Shaping a nanobody against a Serratia Inovirus Gp2 family protein

Let's begin with a tyrosine. It sits on a helix of our target, an Inovirus Gp2 family protein from Serratia, where it meets both a phenylalanine and a proline from a nanobody's CDR3 loop.

Here is the target: MNVPLTCIQLDENGIKRTLQTAIDQYPRLLALRVLLRLPDIANQPIDTLITLFHAALRQHINAFIDIRQSAGKPAPPTQLSLLWGVEQRRDLPMLLLLNQDTVYSVRHDAAFQIQIDAVNALIRQAWSSVIGQPNEWAHVLLSETLCMQVARGDVEQYASQYAALSNSVKSLASVVWTLP

And here is the starting nanobody: QVQLQESGGGLVQAGGSLRLSCAASGGLSSLDIVGWFRQAPGKEREFVAASLKSGGRTYYADSVRGRFTISRDNAKNTVYLEMNSLKPEDTAVYYCAAVRFSFSLSSSNPASLFWGQGTQVTVSS

The predicted pose of the binder on its target:
């Protein structure tokens, strides 16, 4: 099966532009480093599975936004940018880029980690649906939660956040961008 | 190496105004964030204001919001801090700082931080 037109292989300049676009797009960028595992008998091309995953996650995020807005919480829109690679052990390392404000408001949410756990559950549900397995069998590991934001008093922290984001992308074996 | 040079400090009466300048050698357009910090005697250096290159976003410490304005002049490669309604507690050495992003798949440092040498602002009561 041909790879859907939404997947584009990126060179260094493409990665740089993708990161900078996401950084510039939001006051607070959220980047989630996730490892997805392919099932042993997946017959679909990896790019097709990732495209289906992106679509499923988009649906879950849209529902999450609706729930937040119905509860009177801010939930501005977000694009979902995926940078991903392939490991030899059928592991799909991925960096998901989104608007932090979509999923978390310091004034309206009790704890940042609670909201991250909720988003991780959406990621697991999306992957479970794509690979046709129940949630408890879907291998999804959230290994890093990275932020790009100007915190009060800390231009130095902003530089460190960019370094962490850059290093996370550099550790992907190959970088493919899926439509935001 | 980017060099940052502050100017415009001095002595001013409470309620007065000053405009600080920070000249960025090597060009302001290469700097992804620029900002102002200050340090009063015996205190830790504290954030004052920051300006991101893209999107025109600015950020301010609560103690200066509404009184100070950060701005950029790309043609002059200069960042400004306009300080109004100055108070004696604004007395400090003011430092310009900047960050440059340099993403690379090679082993170079992806973010560099630069500091100016500072300019004294003294607000008399």
């Amino acid at each position: 099966m041909n790879v859907p037109l939404t997947c584009i292989q990126l060179d260094e300049n493409g990665i740089k532009r993708t990161l900078q676009t996401a950084i510039d797009q939001y006051p607070r960028l959220l980047a989630l480093r996730v490892l997805l595992r392919l099932p042993d008998i997946a017959n679909q091309p990896i790019d097709t599975l990732i495209t289906l995953f992106h679509a499923a996650l988009r649906q879950h995020i849209n529902a999450f936004i609706d729930i937040r807005q119905s509860a009177g919480k801010p939930a501005p829109p977000t694009q979902l940018s995926l940078l991903w690679g392939v490991e030899q052990r059928r592991d799909l390392p991925m960096l998901l880029l989104l608007n932090q404000d979509t999923v978390y408001s310091v004034r309206h949410d009790a704890a940042f980690q609670i909201q991250i756990d909720a988003v991780n559950a959406l990621i697991r549900q999306a992957w479970s649906s794509v690979i046709g397995q129940p949630n408890e069998w879907a291998h999804v590991l959230l290994s890093e939660t990275l932020c790009m934001q100007v915190a009060r008093g800390d231009v130095e922290q902003y530089a460190s956040q960019y370094a962490a984001l850059s290093n996370s992308v550099k550790s992907l074996a190959s970088v493919v961008w899926t439509l935001p | 190496q980017v060099q940052l040079q502050e100017s415009g400090g001095g002595l001013v009466q409470a309620g007065g105004s000053l405009r600080l300048s920070c000249a960025a050698s090597g060009g302001l357009s290469s700097l992804d964030i620029v900002g102002w910090f200050r340090q009063a005697p015996g205190k830790e250096r504290e954030f004052v204001a920051a300006s991101l290159k893209s999107g025109g976003r600015t950020y301010y410490a609560d103690s200066v919001r509404g009184r100070f304005t950060i701005s950029r002049d790309n043609a002059k490669n200069t960042v400004y801090l306009e300080m109004n309604s100055l108070k004696p507690e604004d007395t400090a050495v003011y430092y310009c700082a900047a960050v440059r992003f340099s993403f690379s798949l090679s082993s170079s440092n992806p973010a560099s931080l630069f500091w100016g040498q500072g300019t004294q602002v003294t607000v008399s009561s």

That tyrosine is the target's Y162. Numbering runs sequentially along each chain, with no antibody scheme. Every structure and binding effect here comes from computation rather than experiment. Each variant makes one replacement in the parent, our best nanobody so far.

Variant 1. R57H, in CDR2, is predicted to impair binding. The arginine rests against P27 in a target loop, whereas histidine only grazes the target's D24, perhaps for lack of reach. The binder's F101 also loses contact with the target's M148. We keep arginine.

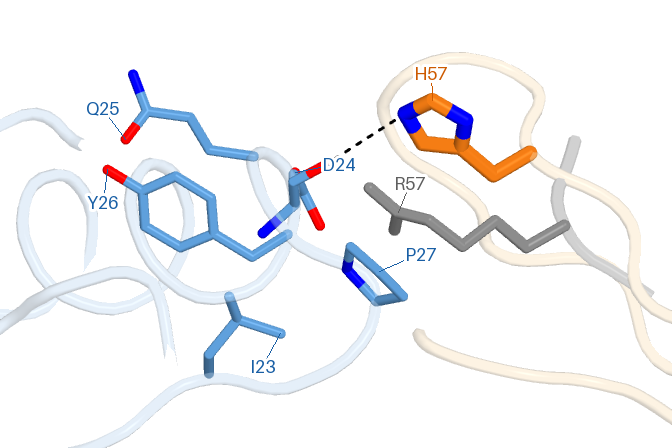
R57H near target residues I23 to P27, with the old side chain gray, the new one orange and the target's residues blue. These views use one predicted model apiece and draw its polar contacts as dashes; the description keeps to bonds found in a majority of the models.

Variant 2. L52I, also in CDR2, is predicted to leave binding about the same. Either isomer lies against the target's V150. Elsewhere, the binder's R57 trades the target's P27 for a hydrogen bond to the I23 backbone, and the binder's I33 loses the target's V155. These shifts may cancel, and the parent stays.

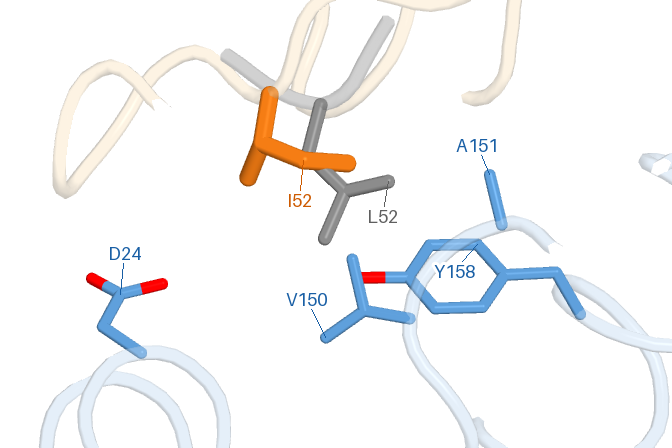
L52I beside the target's D24, V150 and Y158.

Variant 3. S104G, in CDR3, is predicted to be very harmful. The serine only brushes the target's E12 and K170, yet with glycine the nanobody cannot be placed reliably. Such light contacts don't explain this; glycine may make the loop too flexible.

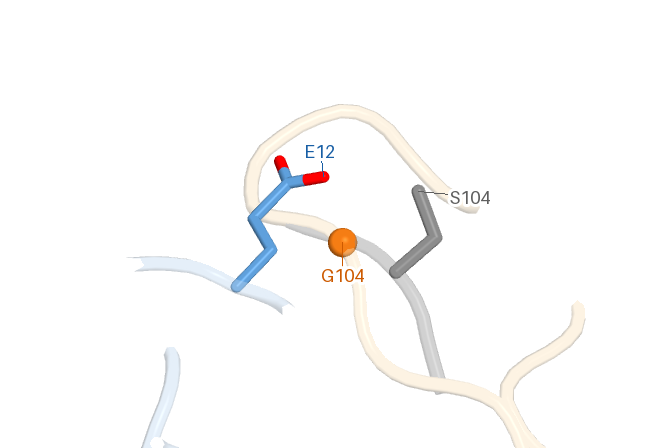
S104G with the target's E12.

Variant 4. Next door, F103L is predicted to impair binding severely. The phenylalanine lies among the target's helical residues E12, I15, K16, L19, S166 and K170. Leucine leaves no dependable binding arrangement. It is hydrophobic too, but presumably cannot cover this surface as a broad ring does.

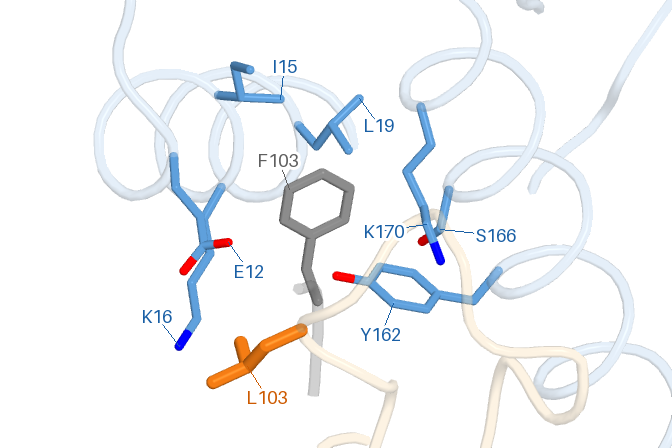
F103L laid onto the parent's pose, among target residues including I15, L19 and Y162.

Variant 5. Back in CDR2, R57N is predicted to be harmful. Asparagine gives up the target's P27 and finds no lasting partner, again suggesting that length matters. The binder's I33 and F101 also lose the target's V155 and M148, respectively.

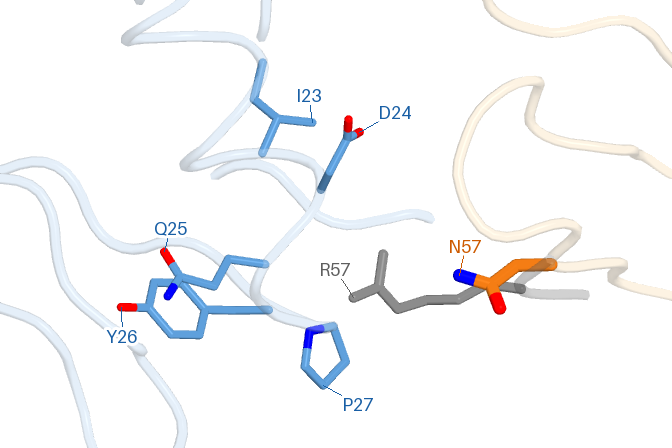
R57N near target residues I23 to P27.

Variant 6. F103P, in CDR3, is predicted to impair binding greatly. The ring that met the target's I15 and L19 is gone, and no convincing complex emerges. Proline offers less surface and may also distort the loop.

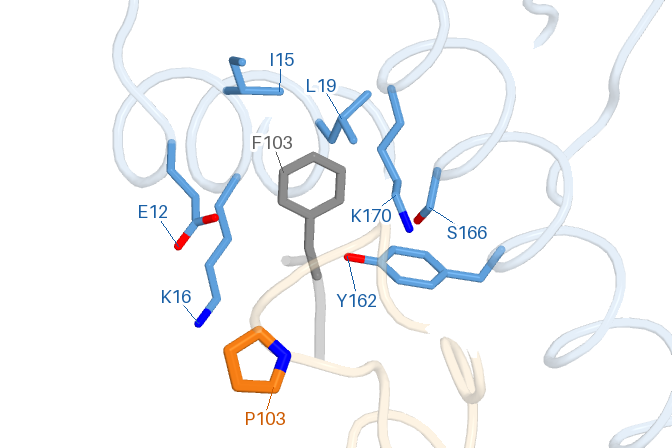
F103P overlaid on the parent's pose, with the target's I15, K16 and L19.

Variant 7. With F103A, the predicted effect is very harmful. A methyl group probably leaves the space between the target's L19 and S166 largely empty, and the nanobody's placement becomes uncertain. Phenylalanine stays.

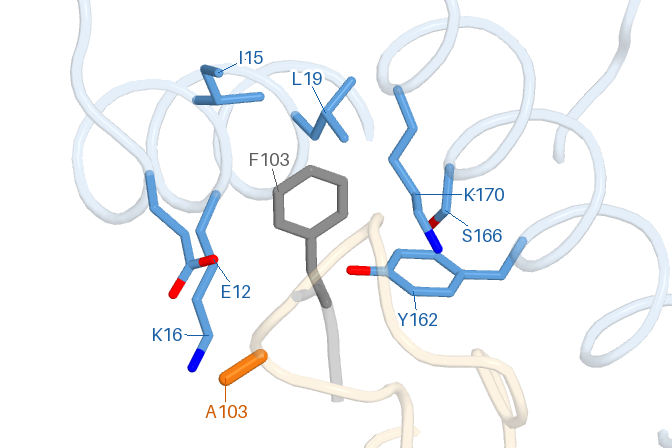
F103A on the parent's pose, with the target's L19, S166 and K170.

Variant 8. L105S, further along CDR3, is predicted to impair binding sharply. Leucine leans against the target's E12 and hydrogen-bonds to it through the backbone. Serine could in principle keep that bond, yet no reliable complex results, which points to a role for leucine's nonpolar bulk.

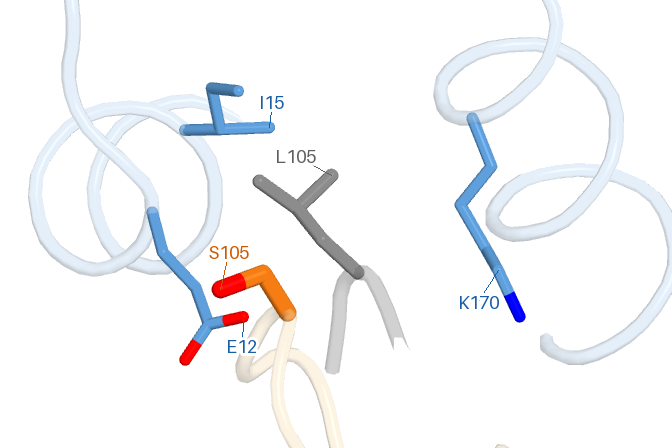
L105S laid onto the parent's pose, beside the target's E12, I15 and K170.

Variant 9. I33L, in CDR1, is predicted to improve binding. Isoleucine touches the target's V155 and Y158; leucine keeps Y158 and exchanges V155 for V150. The binder's F37 and A97 gain contacts with the target's G153 and V155, respectively. Moving the side chain's branch outward may let these surfaces nest more closely. This becomes the parent.

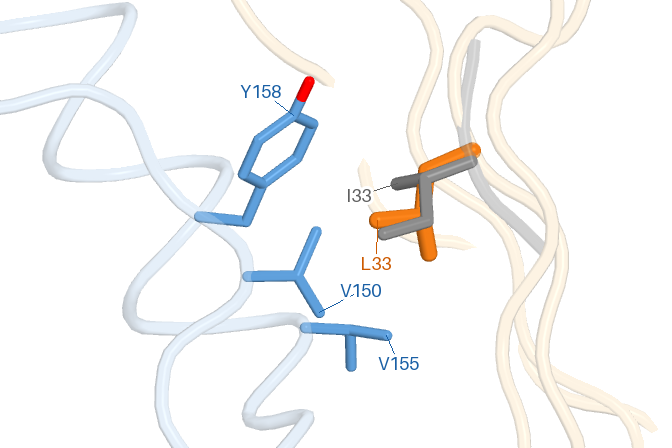
I33L with the target's V150, V155 and Y158.

Variant 10. V99L, in CDR3, is predicted to be harmless, with no clear gain. The longer side chain keeps the target's V155 and A159 and adds Y158. However, the binder's L33 and A97 lose the target's V150 and V155, and its R57 loses a hydrogen bond to the target's Q25 backbone. The trade seems even, so valine stays.

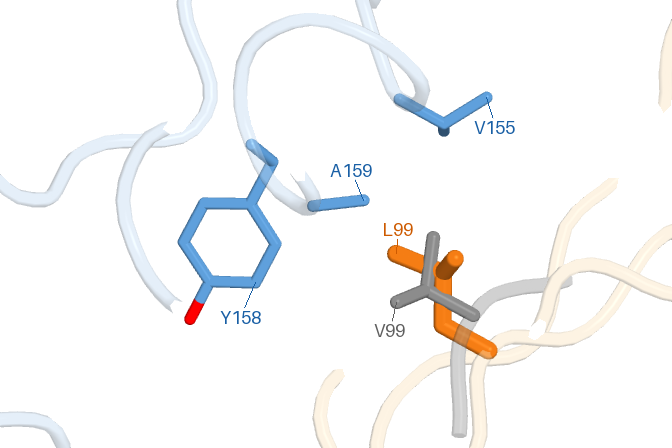
V99L with the target's V155, Y158 and A159.

Variant 11. For D32G, in CDR1, predicted binding hardly changes. Aspartate skims the target's Q20, and glycine skims Y158. The binder's L33, S104 and A111 gain contacts with the target's V155, E12 and Y162, respectively, while its A97 loses V155. Position 32 looks peripheral, and we keep the parent.

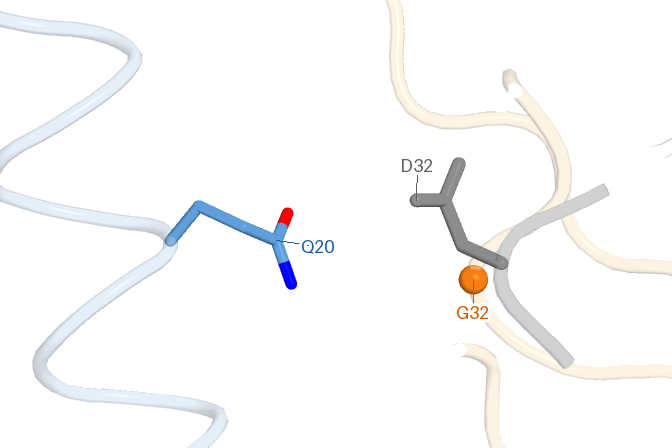
D32G near the target's Q20.

Variant 12. L52R, in CDR2, is predicted to be helpful. Leucine's contact with the target's V150 gives way to hydrogen bonds from arginine to the target backbone at I23 and Y26. Carbonyls near a helix end suit a long hydrogen-bond donor, which plausibly outweighs the bond lost between the binder's R57 and the target's D24 backbone. The parent now carries I33L and L52R.

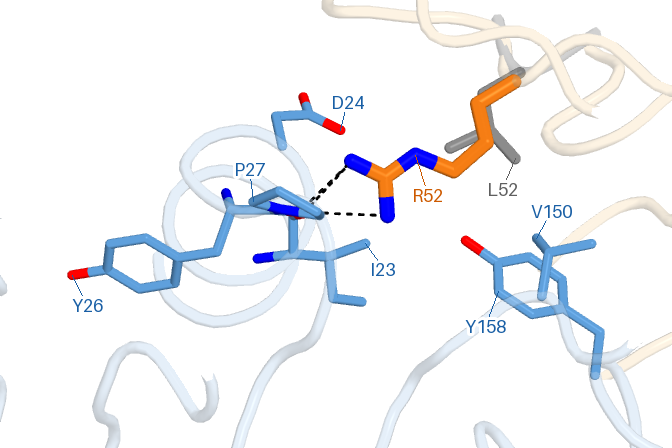
L52R with the target's I23, Y26 and V150.

Variant 13. S108D, in CDR3, is predicted to be neutral. A glancing contact with the target's K170 becomes a salt bridge. Such pairs often yield little when water already solvates both charges, which may be the case here. We don't carry it forward.

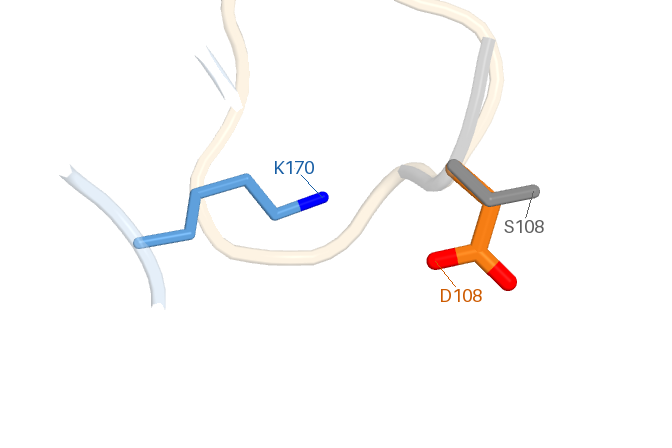
S108D beside the target's K170.

Variant 14. F101Y, in CDR3, is predicted to be very harmful. Phenylalanine nestles against the target's M148, Y158 and Y162. Tyrosine keeps the aromatic partners, hydrogen-bonds to Y158 and reaches the target's Q20, but loses M148. The binder's F103 also loses Y162, which it touches in this parent. New contacts from the binder's F47 and Y59 don't compensate; the hydroxyl probably shifts the ring out of a snug nonpolar seat.

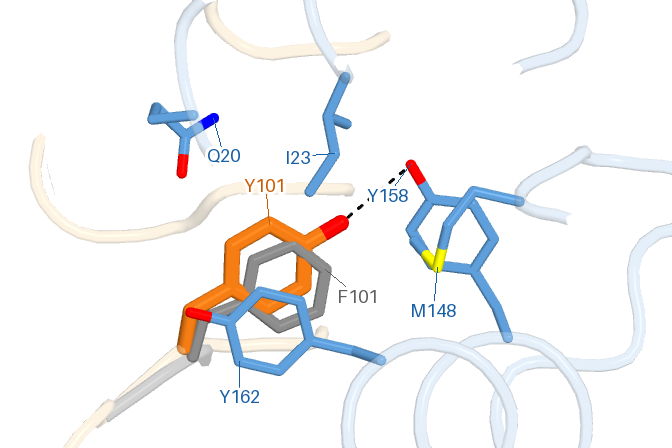
F101Y among the target's Q20, M148, Y158 and Y162.

Variant 15. L105S, now on the parent with I33L and L52R, is predicted to impair binding greatly. This time we can read the contacts: serine keeps the backbone bond to the target's E12 and adds a side-chain bond. But leucine's packing disappears, and the binder's F103 loses the target's Y162. A hydrogen bond apparently cannot replace that bulk.

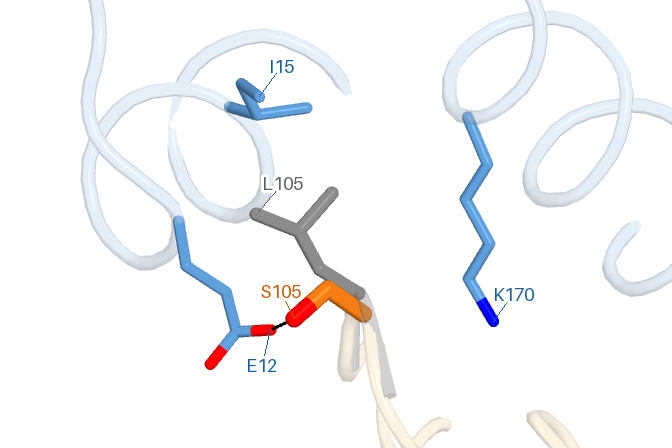
L105S with the target's E12, I15 and K170.

Variant 16. F101I is predicted to impair binding, though less than tyrosine there. Isoleucine holds the target's Y162 but loses M148 and Y158. The binder's V99 picks up Y158, while its F103 loses Y162. A compact, branched side chain seems unable to span this patch.

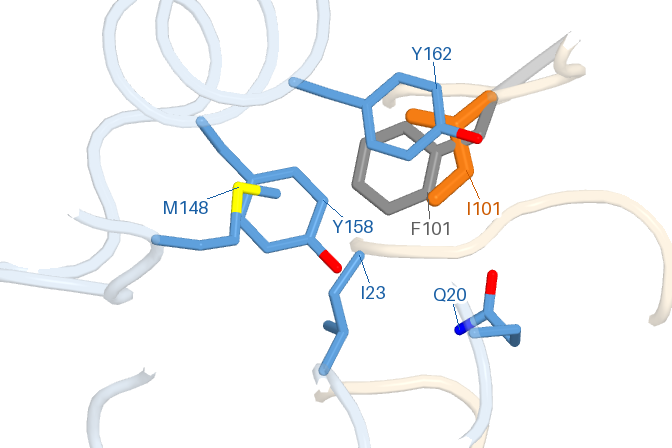
F101I among the target's M148, Y158 and Y162.

Variant 17. F103M is predicted to be severely harmful. The parent's ring bridges the target's helices, from I15 and L19 across to Y162 and K170; with methionine, no trustworthy placement emerges. As with leucine, proline and alanine, the likely problem is losing a large, flat side chain.

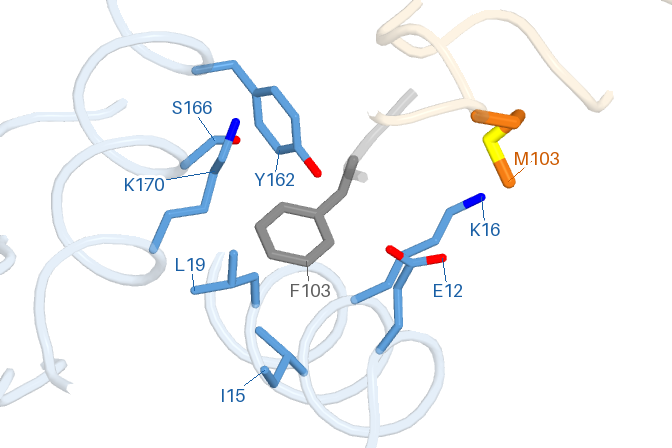
F103M overlaid on the parent's pose, with the target's I15, L19, Y162 and K170.

Our best design therefore carries I33L and L52R. It is predicted to bind far better than the starting nanobody, although confidence in its modelled interface is only moderate.

Here is its sequence: QVQLQESGGGLVQAGGSLRLSCAASGGLSSLDLVGWFRQAPGKEREFVAASRKSGGRTYYADSVRGRFTISRDNAKNTVYLEMNSLKPEDTAVYYCAAVRFSFSLSSSNPASLFWGQGTQVTVSS

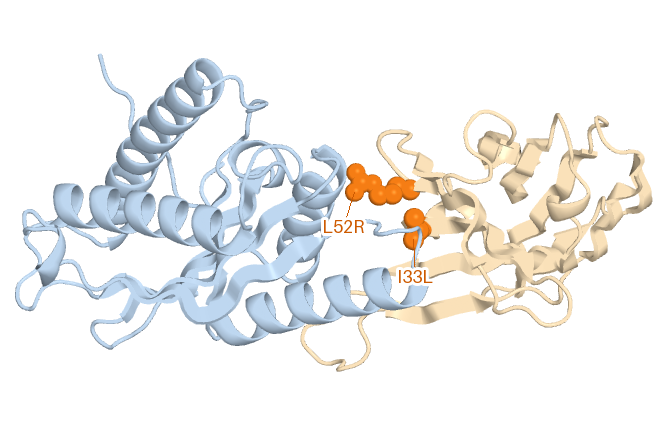
The whole final complex, with the target pale blue, the binder pale orange and the I33L and L52R side chains as orange spheres.

So what does this target want from a binder? In CDR3, the predictions favor phenylalanine at 103 between the target's helices, phenylalanine at 101 against the target's M148, Y158 and Y162, and leucine at 105 beside its E12. In CDR1, they favor leucine at 33 against the target's V150 and Y158, while the binder's framework residues F37, F47 and W115 cover the target's R152, G153 and V155. In CDR2, they favor arginines: at 52 to hydrogen-bond to the target backbone, and at 57 to reach the target's P27.

Binder positions 32, 99 and 108 tolerate the replacements tried, without predicted benefit. The predictions argue against shortening 57, removing either CDR3 ring at 101 or 103, adding a hydroxyl at 101, putting glycine at 104, or trading the nonpolar bulk of 105 for a hydrogen bond.